The target is a cyclic nucleotide-binding domain-containing protein from Sporichthya.

Target sequence: MFPKRDARIDAIADLEIFEGLDRKQLAKIASLSTQVTLPEGSVLCRRGERGREAFVLIEGSVAVCVEDQALAVLRPGAVFGEMSLLDGKPRVATVTATTQVSVLVLSPLELASLLEAVPAVRSRIFSTLGARKKDLTAAA

Starting minibinder sequence: MKKYEEIVEKARKNFDEETQSEAFNKLLDILIEAEVDDEEEREEYEDALAYIAYKGIKLREKKEEKEELQ

Predicted structure:
Amino acid sequence: MFPKRDARIDAIADLEIFEGLDRKQLAKIASLSTQVTLPEGSVLCRRGERGREAFVLIEGSVAVCVEDQALAVLRPGAVFGEMSLLDGKPRVATVTATTQVSVLVLSPLELASLLEAVPAVRSRIFSTLGARKKDLTAAA
Amino acid sequence: MKKYEEIVEKARKNFDEETQSEAFNKLLDILIEAEVDDEEEREEYEDALAYIAYKGIKLREKKEEKEELQ
């Protein structure tokens, strides 16, 4: 009889954003978030709206667009939607599923808890913010 | 005194949504541009970012609770 596996932990264990985390840390992340599957074409963020969730892409891909200009295609392990929660400004881009996607969904308080609990993930999130802010400034 | 301490202190004195957003983005810009090589100093900037973000989240949560009661 093989040991029982927690599918939620297995789904996120290989994501780059969670590299180097132990099982206890991965279980914490799974407990802080909700895993959701959405069809191709789903709009996860709309430019100009108030942000209420952040996302970690588990499977599939999403496109980041500003005024019909595609800025990036994000792959599993990417965090998005977090800037609006952290800086309090409206969404700066529209994020749309280009395939069926699976994501972790985090509320503002869940995101704050993640940043406090897992400094390595915090650093990766802030690095991502920096890179994206630079890209958005260049596109404008 | 380091730049992040001044930014956090000014935000603390007049803490509202606009001040929080400004403080967060100033800290983020410094982290991006300053080429902070010292791991401990970088962590201090990230602590400040996380603090300002958390306070903003709490401020916005309280505002939403007030709006729901009216």

All structures and effects described here are computed, and none rests on a binding measurement.

## Variant 1

Proline in place of the binder's Phe24, methionine in place of Ala53, asparagine in place of Arg60 and lysine in place of Glu64 are predicted to destabilize the complex greatly relative to the reference (the best design so far, here the starting one). Proline, which suits helix 2 poorly, loses the phenyl ring's contacts with target Phe126 and Leu129. In helix 3, Met53 reaches more target leucines, but Asn60 gives up a hydrogen bond to the target's Leu85 backbone. Lys64 replaces salt bridges to target Arg50 and Arg52 with a like charge near Arg52.

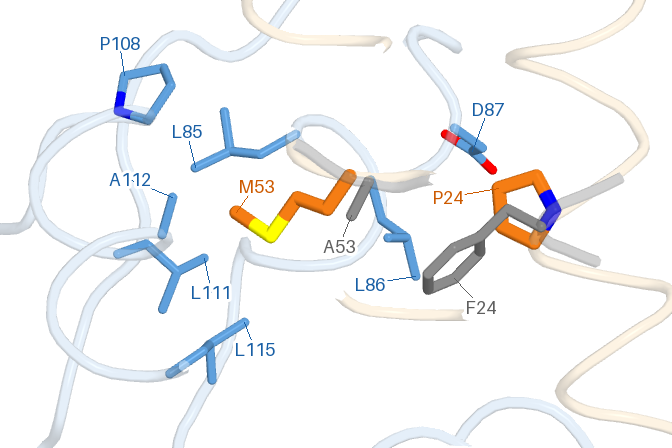
Proline in place of Phe24 and methionine in place of Ala53 near target Leu86, Asp87 and Leu115, with old side chains gray, new ones orange and target residues blue. Only one of the repeated predictions is pictured each time, with dashes for its possible hydrogen bonds; the text follows the consensus of the predictions, so the two can differ.

## Variant 2

With tyrosine in place of both Asn25 and Glu46, the complex is predicted to be less stable. Tyr25 lies against target Met83, Asp87 and Lys133, hydrogen bonding to Asp87 instead of Lys133. Tyr46, in helix 3, still covers target Phe126 but lacks the salt bridge to Arg122 and hydrogen bond to Ser123, possibly the costlier change.

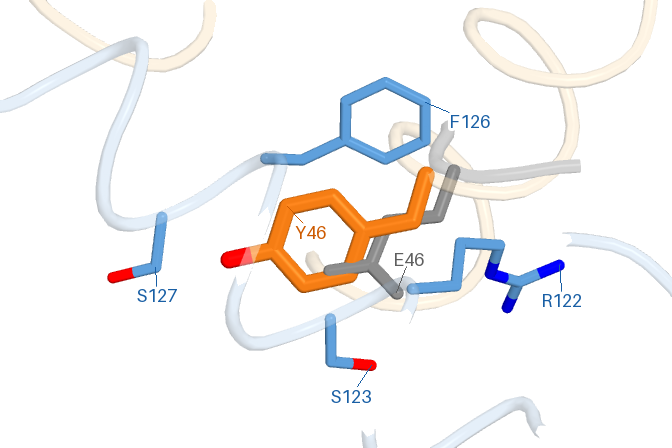
Tyrosine in place of Glu46, with target Arg122, Ser123 and Phe126.

## Variant 3

Glutamate in place of Asp29, phenylalanine in place of Ile32, leucine in place of Glu46 and glutamate in place of Lys58 are predicted to destabilize the complex. Leu46 retains only the nonpolar contact with target Phe126, and Glu29 loses the salt bridge to target Lys133. Phe32 rests on target Gly130 as isoleucine does, while position 58 is peripheral.

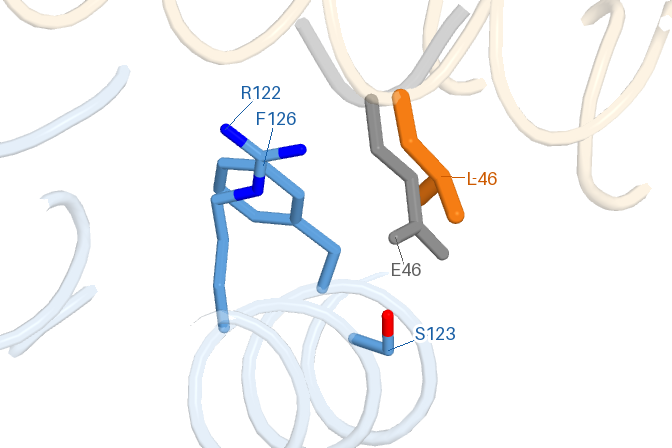
Leucine in place of Glu46, with target Arg122, Ser123 and Phe126.

## Variant 4

Destabilization is predicted for glutamate in place of Gln20, isoleucine in place of Asn25, threonine in place of Asp29 and alanine in place of Glu43. Glu20 cannot donate glutamine's hydrogen bond to the target's Leu86 backbone. Ile25 shifts toward target Asp87 and Lys89 and Thr29 is uncharged, so target Lys133 loses both polar partners on helix 2. Position 43 only grazes the target.

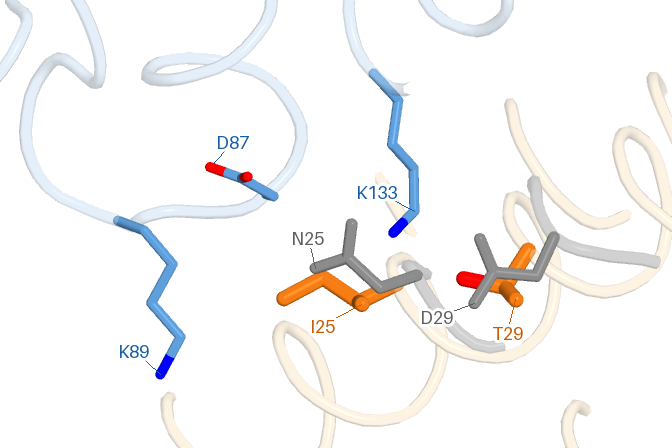
Isoleucine in place of Asn25 and threonine in place of Asp29, with target Asp87, Lys89 and Lys133.

## Variant 5

Leucine in place of Gln20 and methionine in place of Asp29 leave predicted stability essentially unchanged, and the reference is retained. The hydrogen bond to target Leu86 and salt bridge to Lys133 disappear, while binder Leu28 gains contact with target Gly130. Neither polar interaction appears essential.

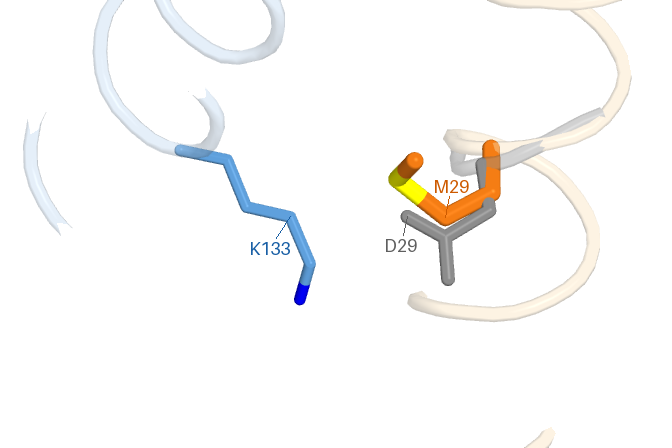
Methionine in place of Asp29, with target Lys133.

## Variant 6

Asparagine in place of Ile32 and aspartate in place of Glu33 are predicted to stabilize the complex. Asn32 stays against target Gly130. In the adjoining binder loop, Asp33 forms a salt bridge with target Lys134, whereas the longer glutamate has no persistent partner. This pairing may explain the gain, although neither substitution is tested alone. The variant becomes the reference.

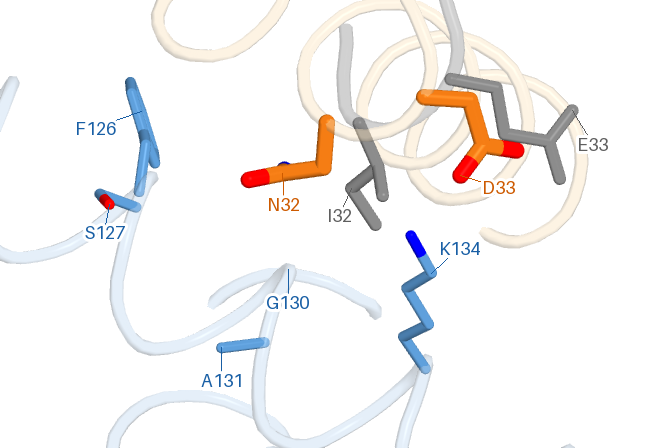
Asparagine in place of Ile32 and aspartate in place of Glu33, with target Gly130 and Lys134.

## Variant 7

A large destabilization is predicted with lysine in place of Glu46, proline in place of Lys58, glutamine in place of Glu61 and leucine in place of Glu64. Lys46 hydrogen bonds to target Ser123 and Ser127, and Gln61 meets target Pro108 and Leu109. However, the salt bridges from positions 46 and 64 to target Arg122 and Arg52 vanish, and proline may distort helix 3.

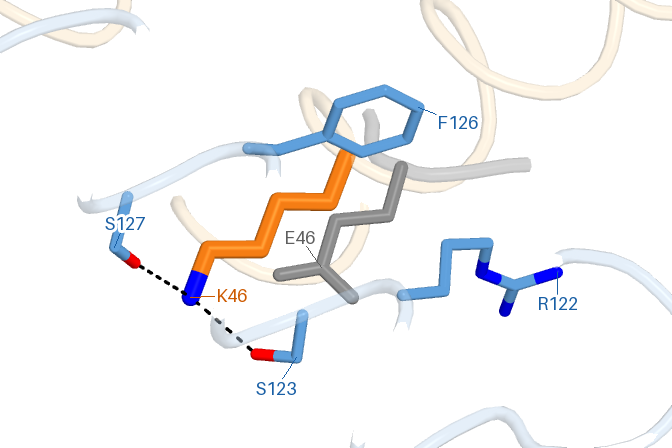
Lysine in place of Glu46, with target Arg122, Ser123 and Ser127.

## Variant 8

Leucine in place of Phe24, together with histidine in place of Asp29, is predicted to destabilize the complex severely. Leu24 touches target Leu86 and Asp87 but falls short of Phe126 and Leu129. His29 loses the salt bridge to target Lys133, a loss tolerated in variant 5, which points to the missing phenyl ring as the likelier cause.

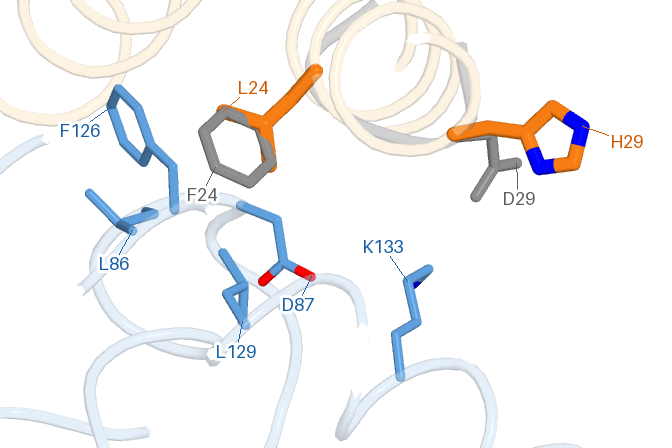
Leucine in place of Phe24 and histidine in place of Asp29, with target Leu86, Phe126, Leu129 and Lys133.

## Variant 9

Isoleucine in place of Ser21, lysine in place of Arg42, glutamate in place of Asp47 and tyrosine in place of Leu59 lower predicted stability. Ile21, in helix 2, still meets target Lys89 but has no hydroxyl to bond with the Asp87 backbone. Target Arg122 loses its salt bridges to both position 47 and the unchanged Glu46. Positions 42 and 59 make little or no contact.

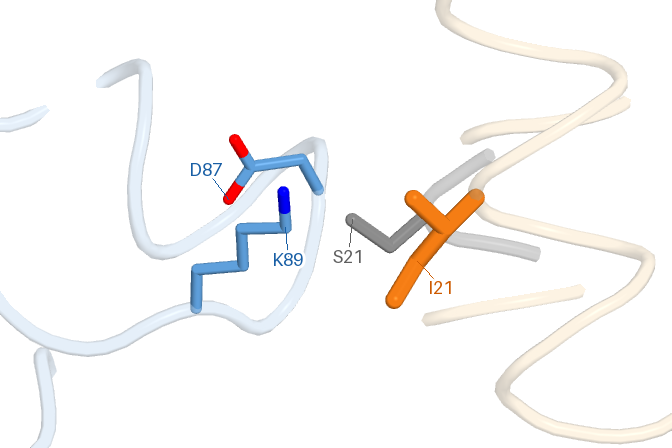
Isoleucine in place of Ser21, with target Asp87 and Lys89.

## Variant 10

Tyrosine in place of Phe24, glutamine in place of both Asn25 and Glu43, and glycine in place of Ile57 are predicted to destabilize the complex greatly. No reliable binding arrangement emerges, so new contacts cannot be assigned. Plausibly, the added hydroxyl fits poorly at Phe24's largely nonpolar site, or glycine removes Ile57's packing against target Pro108 and Leu109.

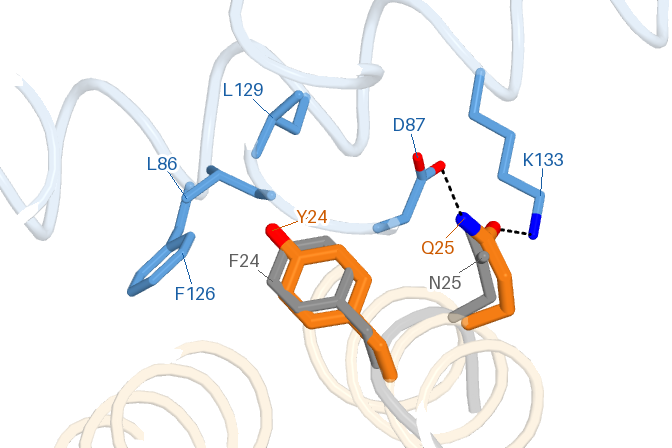
Tyrosine in place of Phe24 and glutamine in place of Asn25, with target Leu86, Phe126 and Lys133.

## Variant 11

The complex is predicted to be far less stable with methionine in place of Gln20, lysine in place of Asn32, arginine in place of Glu46 and isoleucine in place of Ala50. Met20 loses the bond to target Leu86, while Lys32 stays on target Gly130. Arg46 cannot pair with target Arg122, although binder Glu43 now does. Ile50 adds packing against target Leu115, Arg122 and Phe126, apparently without offsetting the losses.

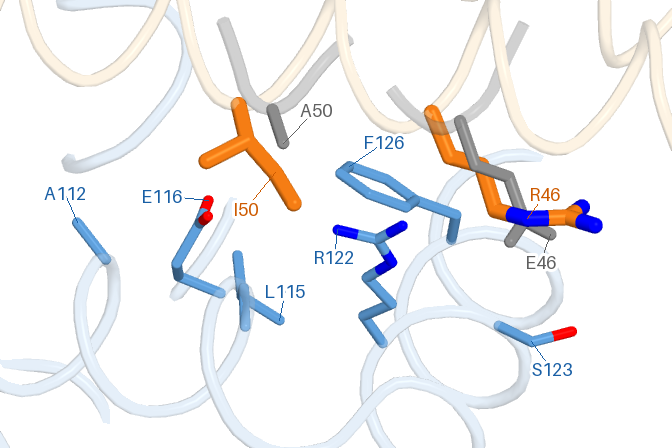
Arginine in place of Glu46 and isoleucine in place of Ala50, with target Leu115, Arg122 and Phe126.

## Variant 12

Histidine in place of Ser21 and tyrosine in place of Ala53 are predicted to destabilize the complex. Where alanine touches only target Leu86, Tyr53 extends to Leu85, Pro108, Leu111, Ala112 and Leu115. Yet binder Arg60 loses its hold on target Leu85 and Gly88, suggesting that the ring displaces helix 3. His21 also forfeits the bond to the target's Asp87 backbone.

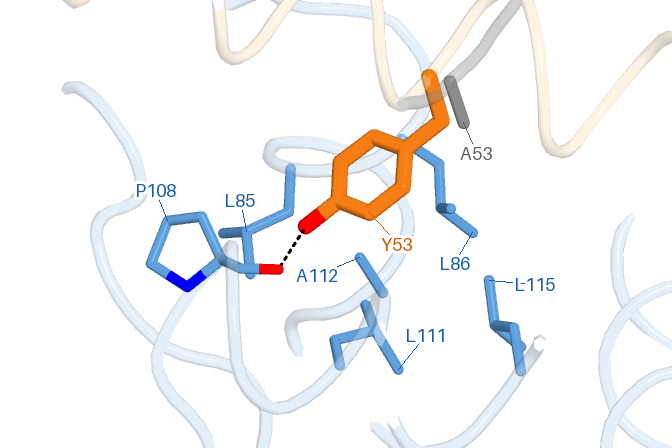
Tyrosine in place of Ala53, with target Leu86, Pro108 and Leu115.

## Variant 13

Predicted stability falls with asparagine in place of Gln20 and leucine in place of Glu61. The shorter amide misses the target's Leu86 backbone, while Leu61 settles against target Leu109. Since variant 5 tolerates losing the same hydrogen bond, the contacts do not readily explain this result.

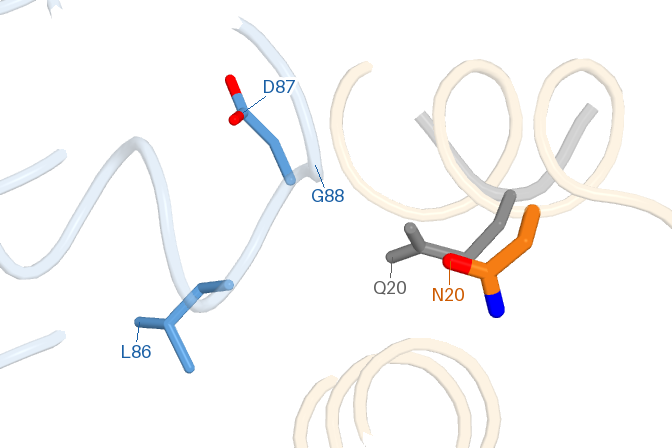
Asparagine in place of Gln20, with target Leu86, Asp87 and Gly88.

## Variant 14

Tyrosine in place of Leu28, methionine in place of Leu31, serine in place of Glu43 and proline in place of Glu61 are predicted to destabilize the complex strongly. Tyr28 adds hydrogen bonds to the target backbone at Phe126 and Gly130, but binder Asn32 leaves Gly130, perhaps through crowding. Pro61 may disrupt helix 3, where Glu64 loses its salt bridge to target Arg52. Positions 31 and 43 remain marginal.

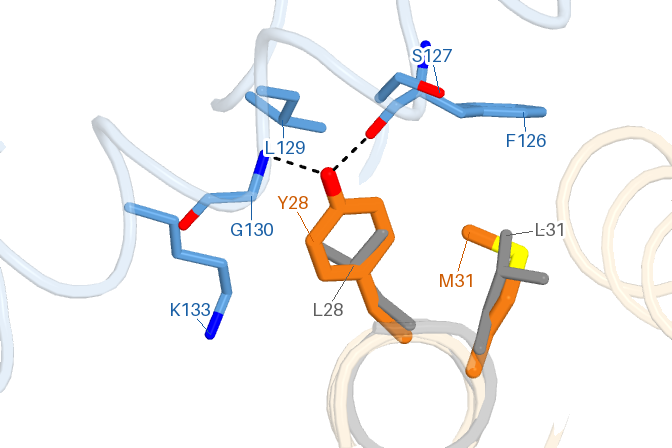
Tyrosine in place of Leu28 and methionine in place of Leu31, with target Phe126, Leu129 and Gly130.

## Variant 15

For aspartate in place of Glu46 and arginine in place of Ala50, the prediction is a destabilized complex. Asp46 preserves the bonds to target Arg122 and Ser123. The new arginine pairs with target Glu116 but sits close to Arg122, which loses its salt bridge to binder Asp47. Charge repulsion may be responsible.

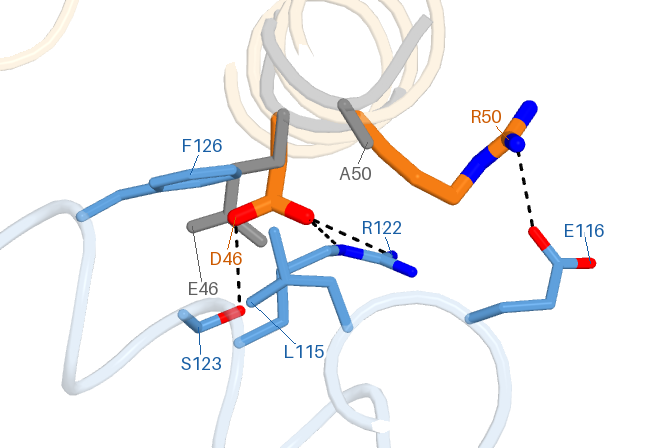
Aspartate in place of Glu46 and arginine in place of Ala50, with target Glu116 and Arg122.

## Variant 16

Asparagine in place of Asp16, histidine in place of Asn25, tyrosine in place of Leu31 and glycine in place of Glu44 are predicted to stabilize the complex. His25, able to donate and accept hydrogen bonds, links target Asp87 and Lys133 and touches Met83. Tyr31 lies against target Phe126, which leucine only brushes, and hydrogen bonds to Ser127. Positions 16 and 44 make no lasting contact, so the helix 2 pair probably supplies the gain. This variant becomes the reference.

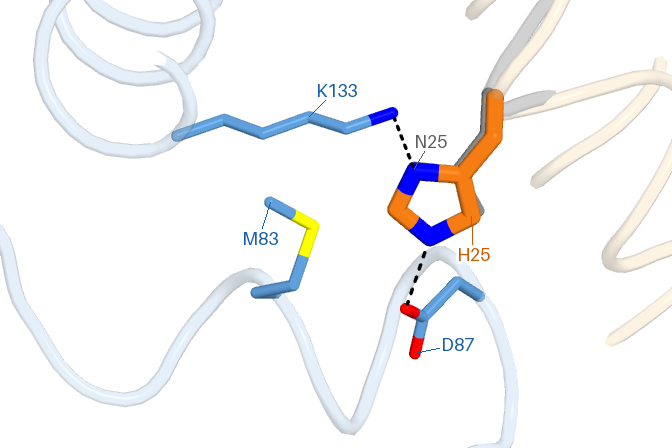
Histidine in place of Asn25, with target Met83, Asp87 and Lys133.

## Variant 17

No appreciable change in stability is predicted with glutamate in place of both Asp47 and Lys66, so the reference stands. Glu47 loses the salt bridge to target Arg122, suggesting that it is dispensable, and position 66 remains clear of the target.

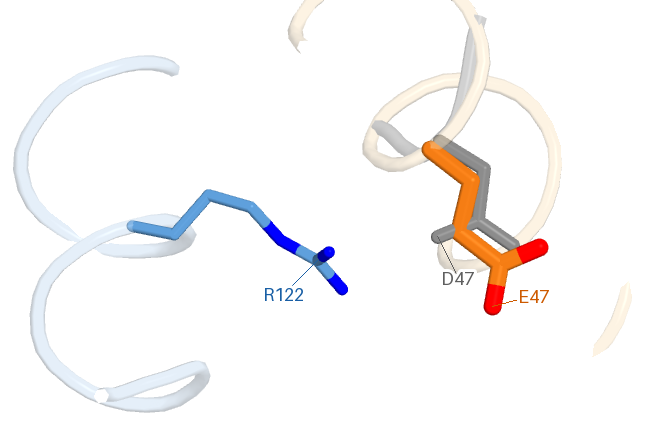
Glutamate in place of Asp47, with target Arg122.

## What the predictions favor

The best design is variant 16, which includes the substitutions of variant 6 and is predicted, with a confidently modelled interface, to form a more stable complex than the starting binder.

Final sequence: MKKYEEIVEKARKNFNEETQSEAFHKLLDIYNDAEVDDEEEREGYEDALAYIAYKGIKLREKKEEKEELQ

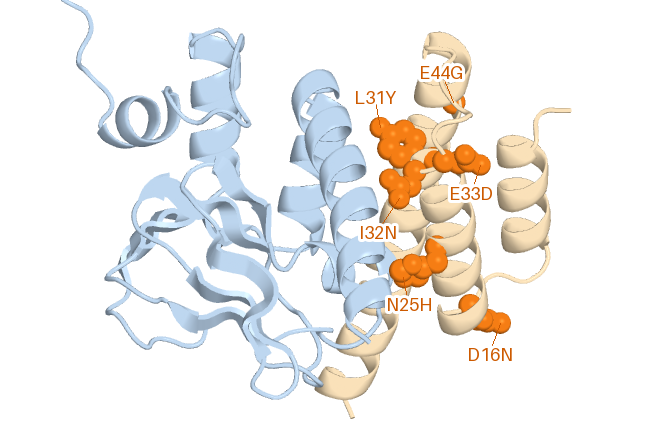
The final complex, with the target pale blue, the binder pale orange and side chains that differ from the start as orange spheres.

Most substitutions are tested in groups, so individual preferences are inferred. On binder helix 2, the predictions favor phenylalanine at 24 against target Leu86, Phe126 and Leu129, with Ser21 and Leu28 nearby. They also favor histidine at 25 between target Asp87 and Lys133, tyrosine at 31 on Phe126, and Asn32 with Asp33, although the latter's salt bridge to Lys134 is not evident in the final model.

On helix 3, they favor acidic side chains at 46 and 64 facing the target's arginines, alanine at 50 and 53, Ile57 against target Pro108 and Leu109, and Arg60 on the target's Leu85 backbone. Binder positions 20, 29 and 47 tolerate some change. The features to avoid are replacement of Phe24, prolines within the helices, positive charge near target Arg122 or Arg52, and added bulk at 28, 50 or 53, even when it brings more contacts.